The target was a nucleotidyl transferase of the AbiEii/AbiGii toxin family, from Lacticaseibacillus. The site lay across several helices and their adjoining loops, where hydrophobic side chains sat beside charged and polar ones.

Target sequence: MVMAYNVETILAEKLESMVARKDLNTRLKDYYDLYLFDKVQIQNINSKTLKAALLATAKLRGTEGSLSSYTATIETLRTDTTLRSLWLKYQERNEYARGIEYAATCDAALDLVNAIGLP

The starting design was a minibinder of 94 residues: SNLSAEDREFIRHVVALFSHLVADHVLRVQAASGGSPDLSADDRREVDAFFEQMKPVFQSTLAHRGLAPIDLDSIPIRDADGRELMPPRARLRN

Predicted complex (target, then binder):
Amino acid sequence: MVMAYNVETILAEKLESMVARKDLNTRLKDYYDLYLFDKVQIQNINSKTLKAALLATAKLRGTEGSLSSYTATIETLRTDTTLRSLWLKYQERNEYARGIEYAATCDAALDLVNAIGLP
Amino acid sequence: SNLSAEDREFIRHVVALFSHLVADHVLRVQAASGGSPDLSADDRREVDAFFEQMKPVFQSTLAHRGLAPIDLDSIPIRDADGRELMPPRARLRN
Repeated sequence: MVMAYNVETILAEKLESMVARKDLNTRLKDYYDLYLFDKVQIQNINSKTLKAALLATAKLRGTEGSLSSYTATIETLRTDTTLRSLWLKYQERNEYARGIEYAATCDAALDLVNAIGLP
Repeated sequence: SNLSAEDREFIRHVVALFSHLVADHVLRVQAASGGSPDLSADDRREVDAFFEQMKPVFQSTLAHRGLAPIDLDSIPIRDADGRELMPPRARLRN
């Protein structure tokens, strides 16, 4: 298996962490990074490679059970008021993220999930 | 030539993502080596190799948008709290 630390592997790890940890993943930098991936690197992402990296990551971490619920989980996170509040706090410390709504980070993650055909 | 507001925002996002990915790699290398903030020579070589691997990826991203390459060696590498993990590589060159 190709386990090189490339953009698809990095993206897969961040996406898996978001979904597997749900509202316990409070590293809002990861949410911002998913937004950036969707906005600037989507053309460099091979969807089949990303899907393979995600399946490998989930297997390695024992979270294959979450794969059937990625869309539903992200939609739930999208409306989480605690995470939205943490995002505002993240933006106070990180001015480069200012102007990006919390929901937009979740919408970016949904774009990536849809691109690889996960439910 | 003048950059549009949209082009400047895109470049900001490219720079931010580049810095974040290198930072994540540095932190991963540090954790694998017992968490020391000082990188060994082997760890520094691994970080440098990753940095060089990522440069063409991000330059290609700029090129696809019709933008000139940027000096990625001038970008400081920062963690999630904005703390500098590594100074710009331009300052570290021999």

All structures and binding effects described here were predicted by a model, and none was measured in an experiment.

The binder's first helix made most of the starting contacts, running from Phe10 and Val14 on the target's Val40 to His25 and Arg28 on the target's Tyr5. Its second helix contributed Phe50, Gln53 and Thr61, and a loop added Ala80. A script chose substitutions and applied them to the working design, meaning the best design so far, against which each candidate was compared.

The first candidate, Arg12Tyr + Leu21Arg, was a far poorer predicted binder. In the binder's first helix, Arg12 had only grazed the target's Tyr96, while Leu21 had rested on the target's Ile10 and Phe37. The candidate could not be placed reliably, so its new contacts were unknown. A charged arginine probably suited that hydrophobic pair poorly.

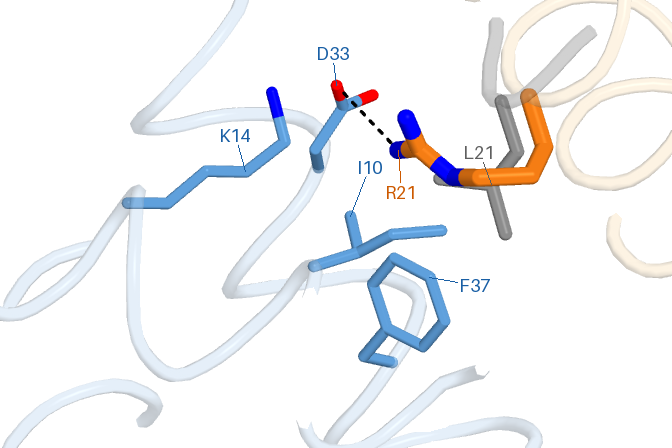
Leu21Arg is shown with the old side chain in gray, the new one in orange, and the target's Ile10, Lys14, Asp33 and Phe37 in blue. Only one of the repeated predictions is pictured each time, with dashes for its possible hydrogen bonds; some don't hold up in repeat predictions, and the text doesn't count them.

With Leu21Met + Phe50Lys, predicted affinity fell sharply. Methionine kept the leucine's contacts with the target's Ile10 and Phe37. On the second helix, lysine still lay against the target's Tyr5 and hydrogen-bonded to its backbone, but lost the phenylalanine's contact with Ile10. The binder's Ala16 and Thr61 also lost some packing. Thinner hydrophobic cover may have outweighed the new hydrogen bond.

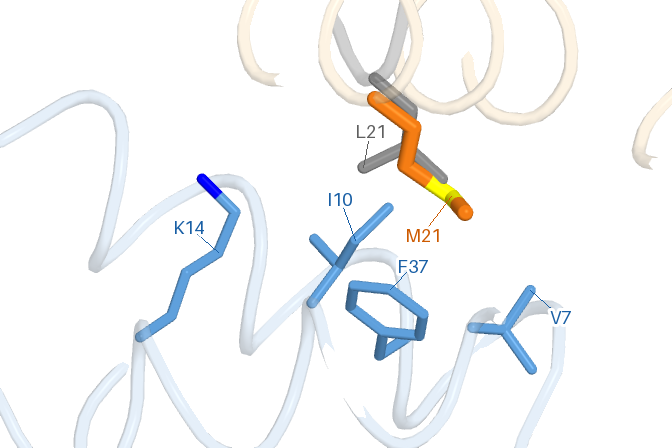
Leu21Met is shown beside the target's Val7, Ile10, Lys14 and Phe37.

Leu21Lys + Phe58Met sent computed binding down steeply. The binder's Phe58, on the second helix, had only brushed the target's Gln41, and the model found no dependable arrangement for the new complex. As with arginine, placing a charge against the target's Ile10 and Phe37 was a plausible cause, though its effect was not isolated.

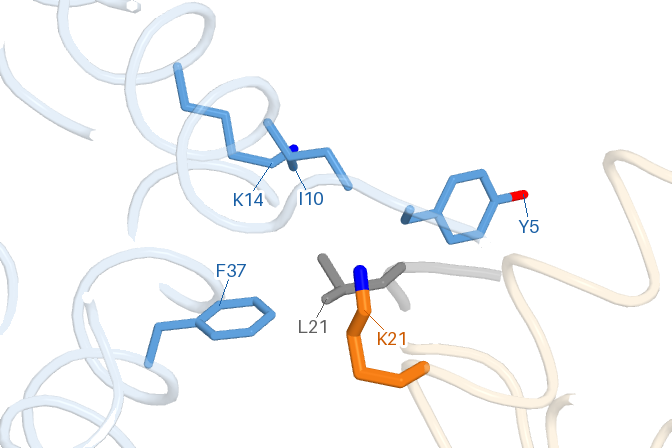
Leu21Lys appears with the target's Tyr5, Ile10, Lys14 and Phe37.

His13Val + Ala80Val made a poorer predicted binder. Valine at position 13 kept the histidine's contact with the target's Leu36 and added Lys39 and Val40, while the loop valine stayed on the target's Lys29. Elsewhere, the binder's Ala16 left the target's Tyr32, and Thr61 lost its packing against the target's Gln41 and its hydrogen bond to Asn44. The local gains apparently did not cover these losses.

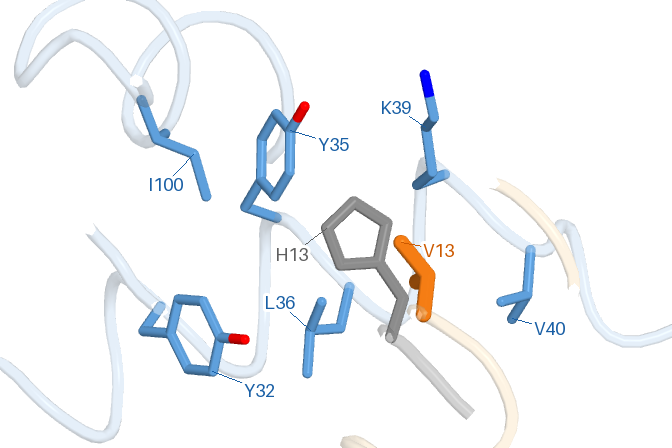
His13Val is shown among target residues including Leu36, Lys39 and Val40.

For Ala16Ser + Phe58Ser, predicted affinity fell a long way. Alanine had sat against the target's Tyr32 and phenylalanine had skimmed Gln41, but neither serine held a lasting contact. The binder shifted, with His13 trading the target's Leu36 for Tyr96 and Val14 leaving the target's Val40. Serine is polar and a weak helix former, so it may have unsettled both the packing and the helices.

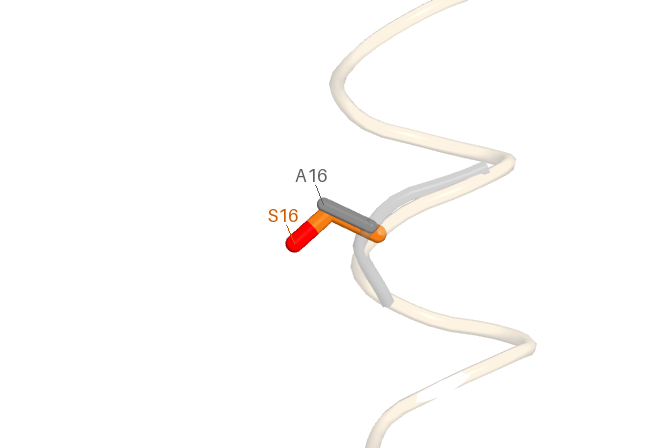
Ala16Ser is shown with the old binder laid onto the new pose and no target residue close enough to draw.

Next came Leu21Phe + Met54Gln, a much poorer predicted binder. Phenylalanine kept the target's Ile10 and Phe37 and also reached Val7 and Leu11. On the second helix, Met54 had lightly touched the target's Val7, and glutamine made only glancing contact with Val7 and Tyr5. These contacts did not explain the size of the drop.

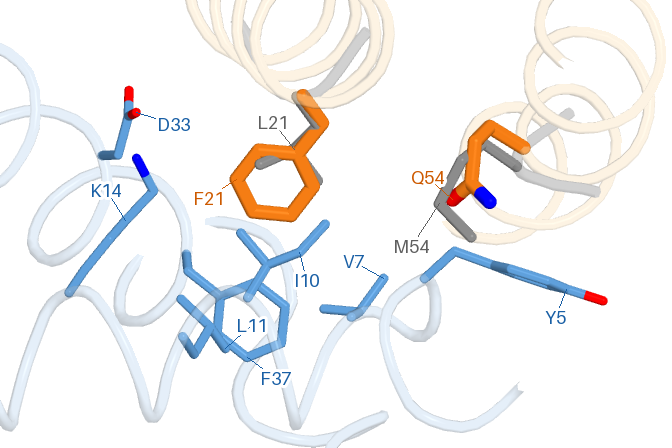
Leu21Phe + Met54Gln is shown with target residues including Tyr5, Val7, Ile10, Leu11 and Phe37.

Phe50Leu + His64Asn left computed binding about the same. Leucine covered the target's Tyr5 and Ile10 as phenylalanine had, suggesting that an aromatic ring was not essential there. Farther along the second helix, asparagine settled against the target's Gln43, where histidine had grazed Asn44. Nearby binder residues gained contacts with the target's Ile42 and Gln43 while losing them with Gln41, perhaps an even trade. The starting sequence remained the working design.

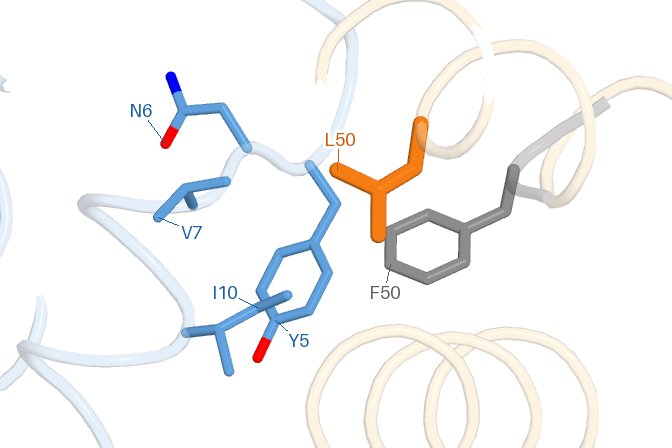
Phe50Leu appears beside the target's Tyr5, Asn6, Val7 and Ile10.

After Met54Trp + Thr61Tyr, predicted affinity fell heavily. Tryptophan turned a marginal contact into packing against the target's Asn6, Val7 and Ile10. Tyrosine kept the target's Val40 but gave up the threonine's hydrogen bonds to Gln41 and Asn44, and the binder's Val14 came off Val40. Two bulky rings on the second helix may have kept the binder from seating well.

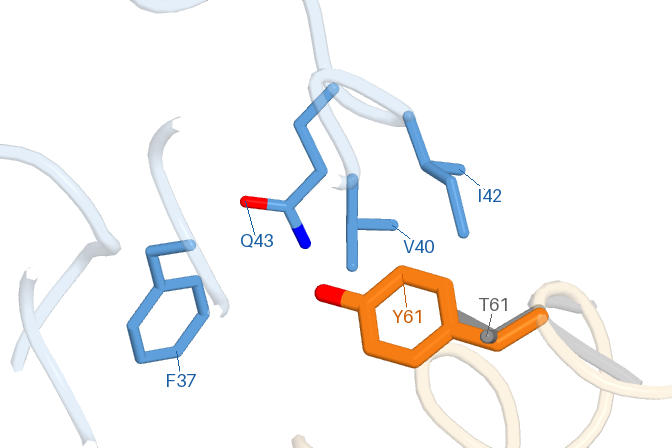
Thr61Tyr is shown with the target's Phe37, Val40, Ile42 and Gln43, with the old binder laid onto the new pose.

Val14Asn + Leu21Asp gave a far poorer predicted binder. Both substitutions put polar groups on the first helix's hydrophobic face, where valine had met the target's Val40 and leucine its Ile10 and Phe37. No trustworthy placement emerged. Burying a carboxylate means stripping away tightly held water, which probably contributed.

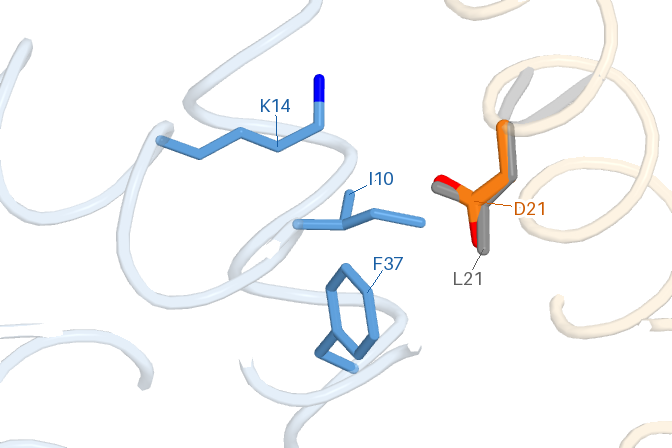
Leu21Asp is laid onto the earlier design's pose, beside the target's Ile10, Lys14 and Phe37.

With Leu17Ile + Leu21Phe, computed binding went down. Isoleucine preserved the first helix's contacts with the target's Leu36 and Phe37. Phenylalanine spread across the target's Val7, Ile10, Leu11 and Lys14 but lost Phe37, and the binder's Ala16 and Thr61 gave up contacts too. Both candidates carrying this ring touched more of the target at position 21 and fared worse, hinting that leucine's shape fitted better.

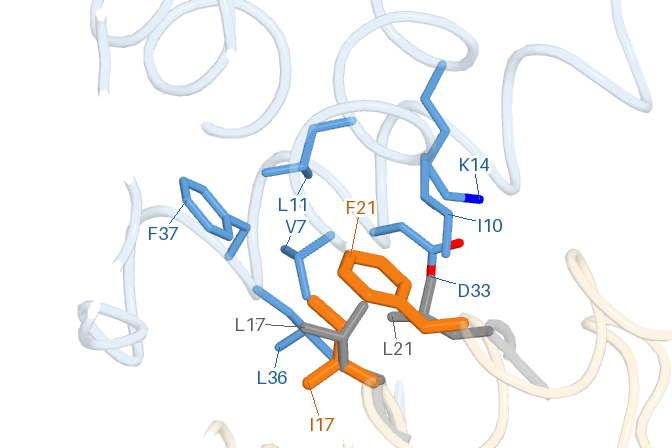
Leu17Ile + Leu21Phe is shown with target residues including Val7, Ile10, Leu11, Leu36 and Phe37.

Leu17Tyr + Met54Ile brought a large fall in predicted affinity. The binder's Leu17 had nestled against the target's Leu36 and Phe37, while Met54 had been peripheral. The new complex was too uncertain for its contacts to be read. Tyrosine's bulk and hydroxyl may have been hard to accommodate in the middle of the interface.

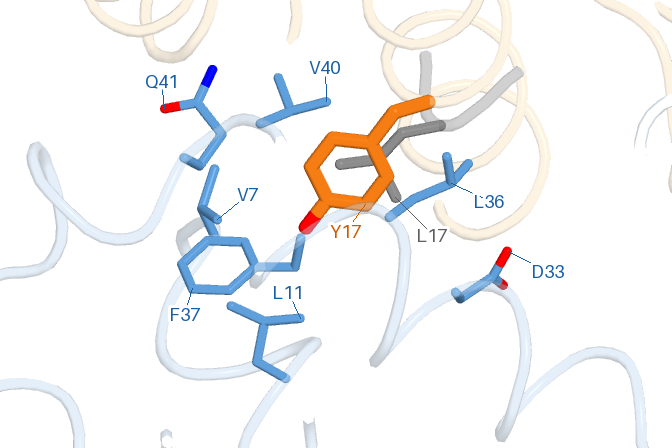
Leu17Tyr appears among target residues including Asp33, Leu36, Phe37 and Val40.

The candidate carrying Phe10Val + Val14Asn was a poorer predicted binder. Both original side chains had leaned on the target's Val40. The shorter valine at position 10 hardly reached it, while asparagine kept its contact and added a hydrogen bond to the target's Gln41. The binder's Arg28 also ended up near the target's Arg61. Reduced hydrophobic cover and repulsion between the arginines could each have played a part.

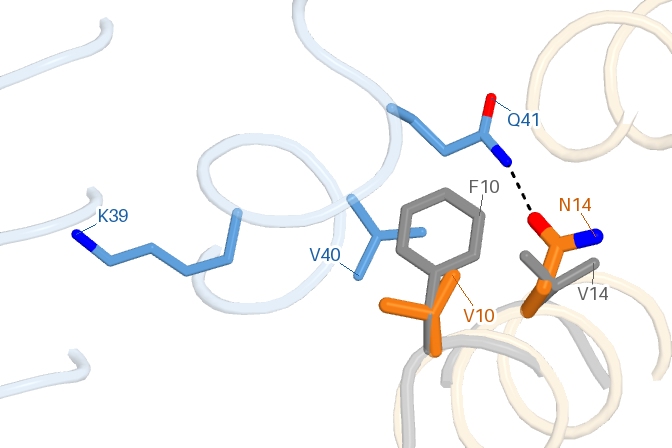
Phe10Val + Val14Asn is shown with the target's Lys39, Val40 and Gln41.

His25Met + Phe50Leu drove computed binding far down. Both new residues still touched the target's Tyr5, but position 50 lost Ile10. The binder shifted, bringing its Glu9 near the target's like-charged Glu95 and pulling Phe10, His13 and Val14 off the target's Leu36 and Val40. Phe50Leu had been tolerated earlier, so suspicion fell on the methionine or on the combination.

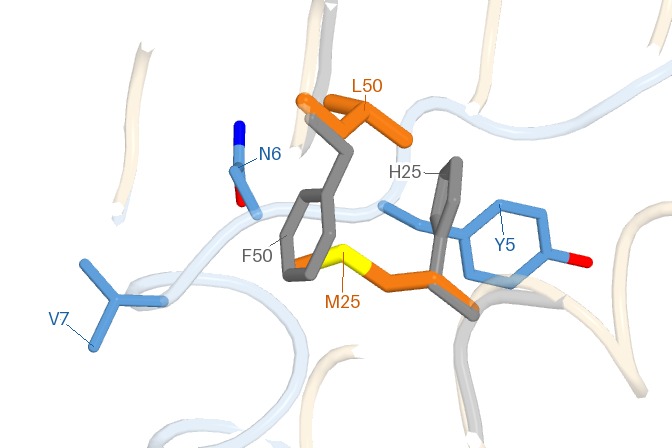
His25Met + Phe50Leu is shown with the target's Tyr5, Asn6 and Val7, with the old binder laid onto the new pose.

With Val57Ala + Ser60Ala, predicted affinity rose. On the second helix, position 57 stayed in only light contact with the target, while Ala60 rested on the target's Gln43 where serine had brushed Asn44. The binder's Leu17 gained the target's Val40 and Ile42, and Phe58 also reached Ile42. The binder's Thr61 exchanged its hydrogen bonds to the target's Gln41 and Asn44 for one to the backbone of Gln43. Small, helix-favoring alanines may have let this target loop settle more snugly. This candidate became the working design.

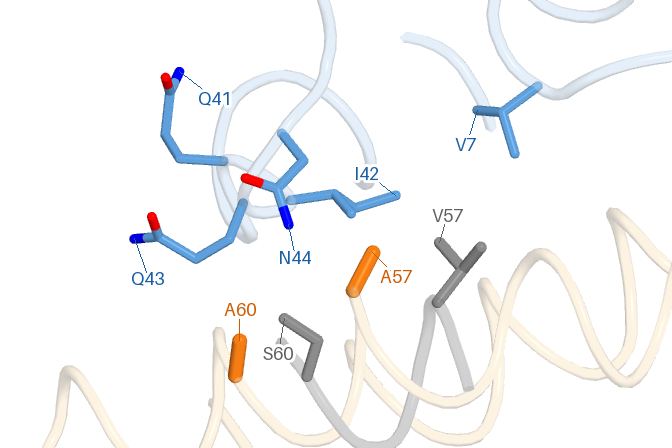
Val57Ala + Ser60Ala appears with the target's Val7, Gln41, Ile42, Gln43 and Asn44.

Built on that design, His20Trp + Thr61Trp was a much poorer predicted binder. The first helix's His20 had fitted among the target's Lys29, Tyr32 and Asp33, hydrogen-bonding to Asp33, while Thr61 had held the target's Ile42 and the Gln43 backbone. The model could not position the candidate with confidence. Tryptophan was probably too large for one or both of these spots.

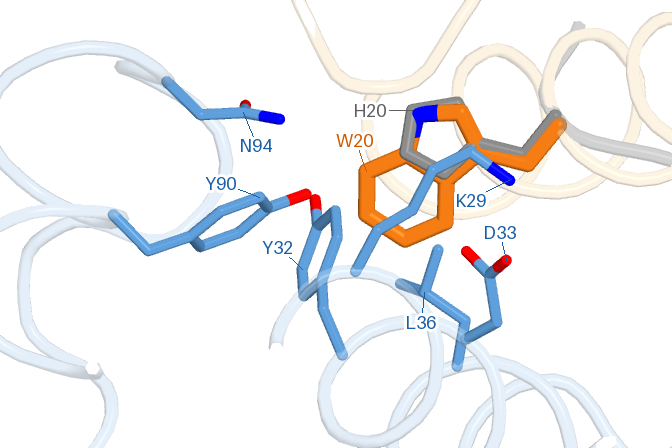
His20Trp is laid onto the earlier design's pose, among target residues including Lys29, Tyr32 and Asp33.

For Ala60Asn + Ala80Arg, predicted affinity was essentially unchanged. Asparagine gave up the alanine's contact with the target's Gln43 and only skimmed Asn44. The loop arginine stayed against the target's Lys29 and formed a salt bridge with Asp33, but this put its charge close to both Lys14 and Lys29. Repulsion and lost packing may have cancelled the attraction, and neither substitution was kept.

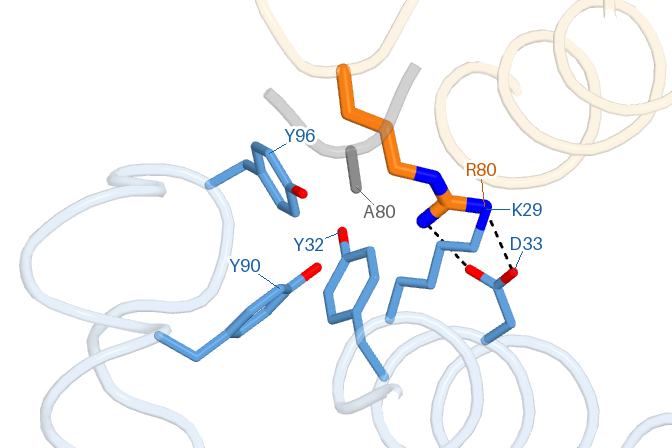
Ala80Arg is shown with target residues including Lys29, Tyr32 and Asp33.

His25Gln + Ala60Val took computed binding down sharply. Glutamine lay on the target's Tyr5 as histidine had, while valine lost the target's Gln43 and just reached Asn44. The binder's Leu17 and Phe58 came off the target's Ile42, and Thr61 returned to its earlier hydrogen-bond partners. Undoing the newer fit around that loop was a likely cost, though either substitution could have been responsible.

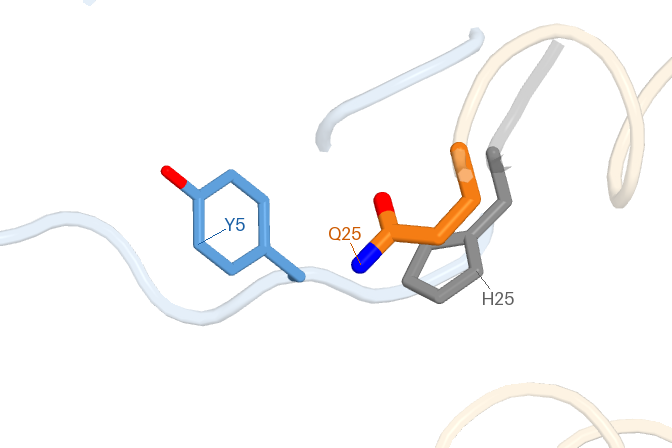
His25Gln appears beside the target's Tyr5.

Ala16Ile + His25Asn made a better predicted binder. Alanine had touched only the target's Tyr32, whereas isoleucine spanned Tyr32, Leu36 and Tyr96. Asparagine kept the contact with the target's Tyr5, and the binder's Ala80 left the target's Lys29. The larger hydrophobic side chain plausibly filled spare room beside the first helix, although the asparagine may have contributed too. Both substitutions were carried forward.

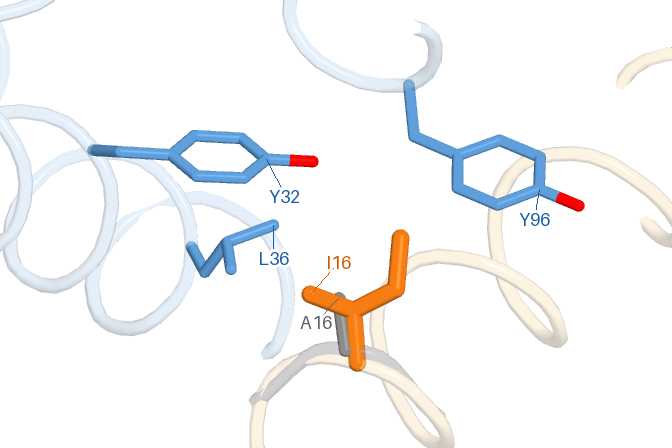
Ala16Ile is shown with the target's Tyr32, Leu36 and Tyr96.

The best design overall therefore carried Ala16Ile + His25Asn + Val57Ala + Ser60Ala. It was a far better predicted binder than the start, and its interface was modelled with confidence.

Final sequence: SNLSAEDREFIRHVVILFSHLVADNVLRVQAASGGSPDLSADDRREVDAFFEQMKPAFQATLAHRGLAPIDLDSIPIRDADGRELMPPRARLRN

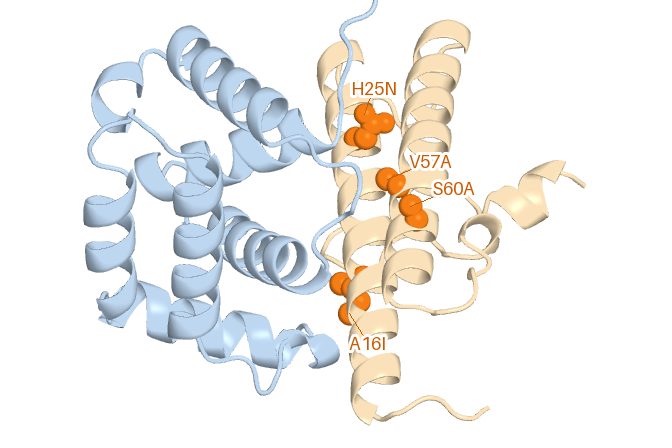
The whole final complex is shown with the target in pale blue, the binder in pale orange, and side chains that differ from the start as orange spheres.

For this target, the predictions favored a largely hydrophobic face on the binder's first helix. Phe10 and Val14 covered the target's Val40, Ile16 bridged its Tyr32, Leu36 and Tyr96, and leucines at 17 and 21 met the patch around its Phe37. Polar residues completed that face, with His13 on the target's Leu36 and Lys39, His20 hydrogen-bonded to its Asp33, and Asp24, which was never varied, paired with its Lys14 and Lys29. At binder position 25, designs with histidine or asparagine fared better than those with the more flexible methionine or glutamine.

On the second helix, the predictions favored a hydrophobic residue at 50 against the target's Tyr5 and Ile10, alanines at 57 and 60, and Phe58 and Thr61 against the target's Ile42. Because substitutions always came in pairs, these preferences remained inferences. The changes to avoid, by the same predictions, were charge at binder position 21, bulkier aromatic rings at 17, 20, 21 or 61, and polar replacements on the hydrophobic face. An added contact or hydrogen bond was often not enough when packing elsewhere was lost.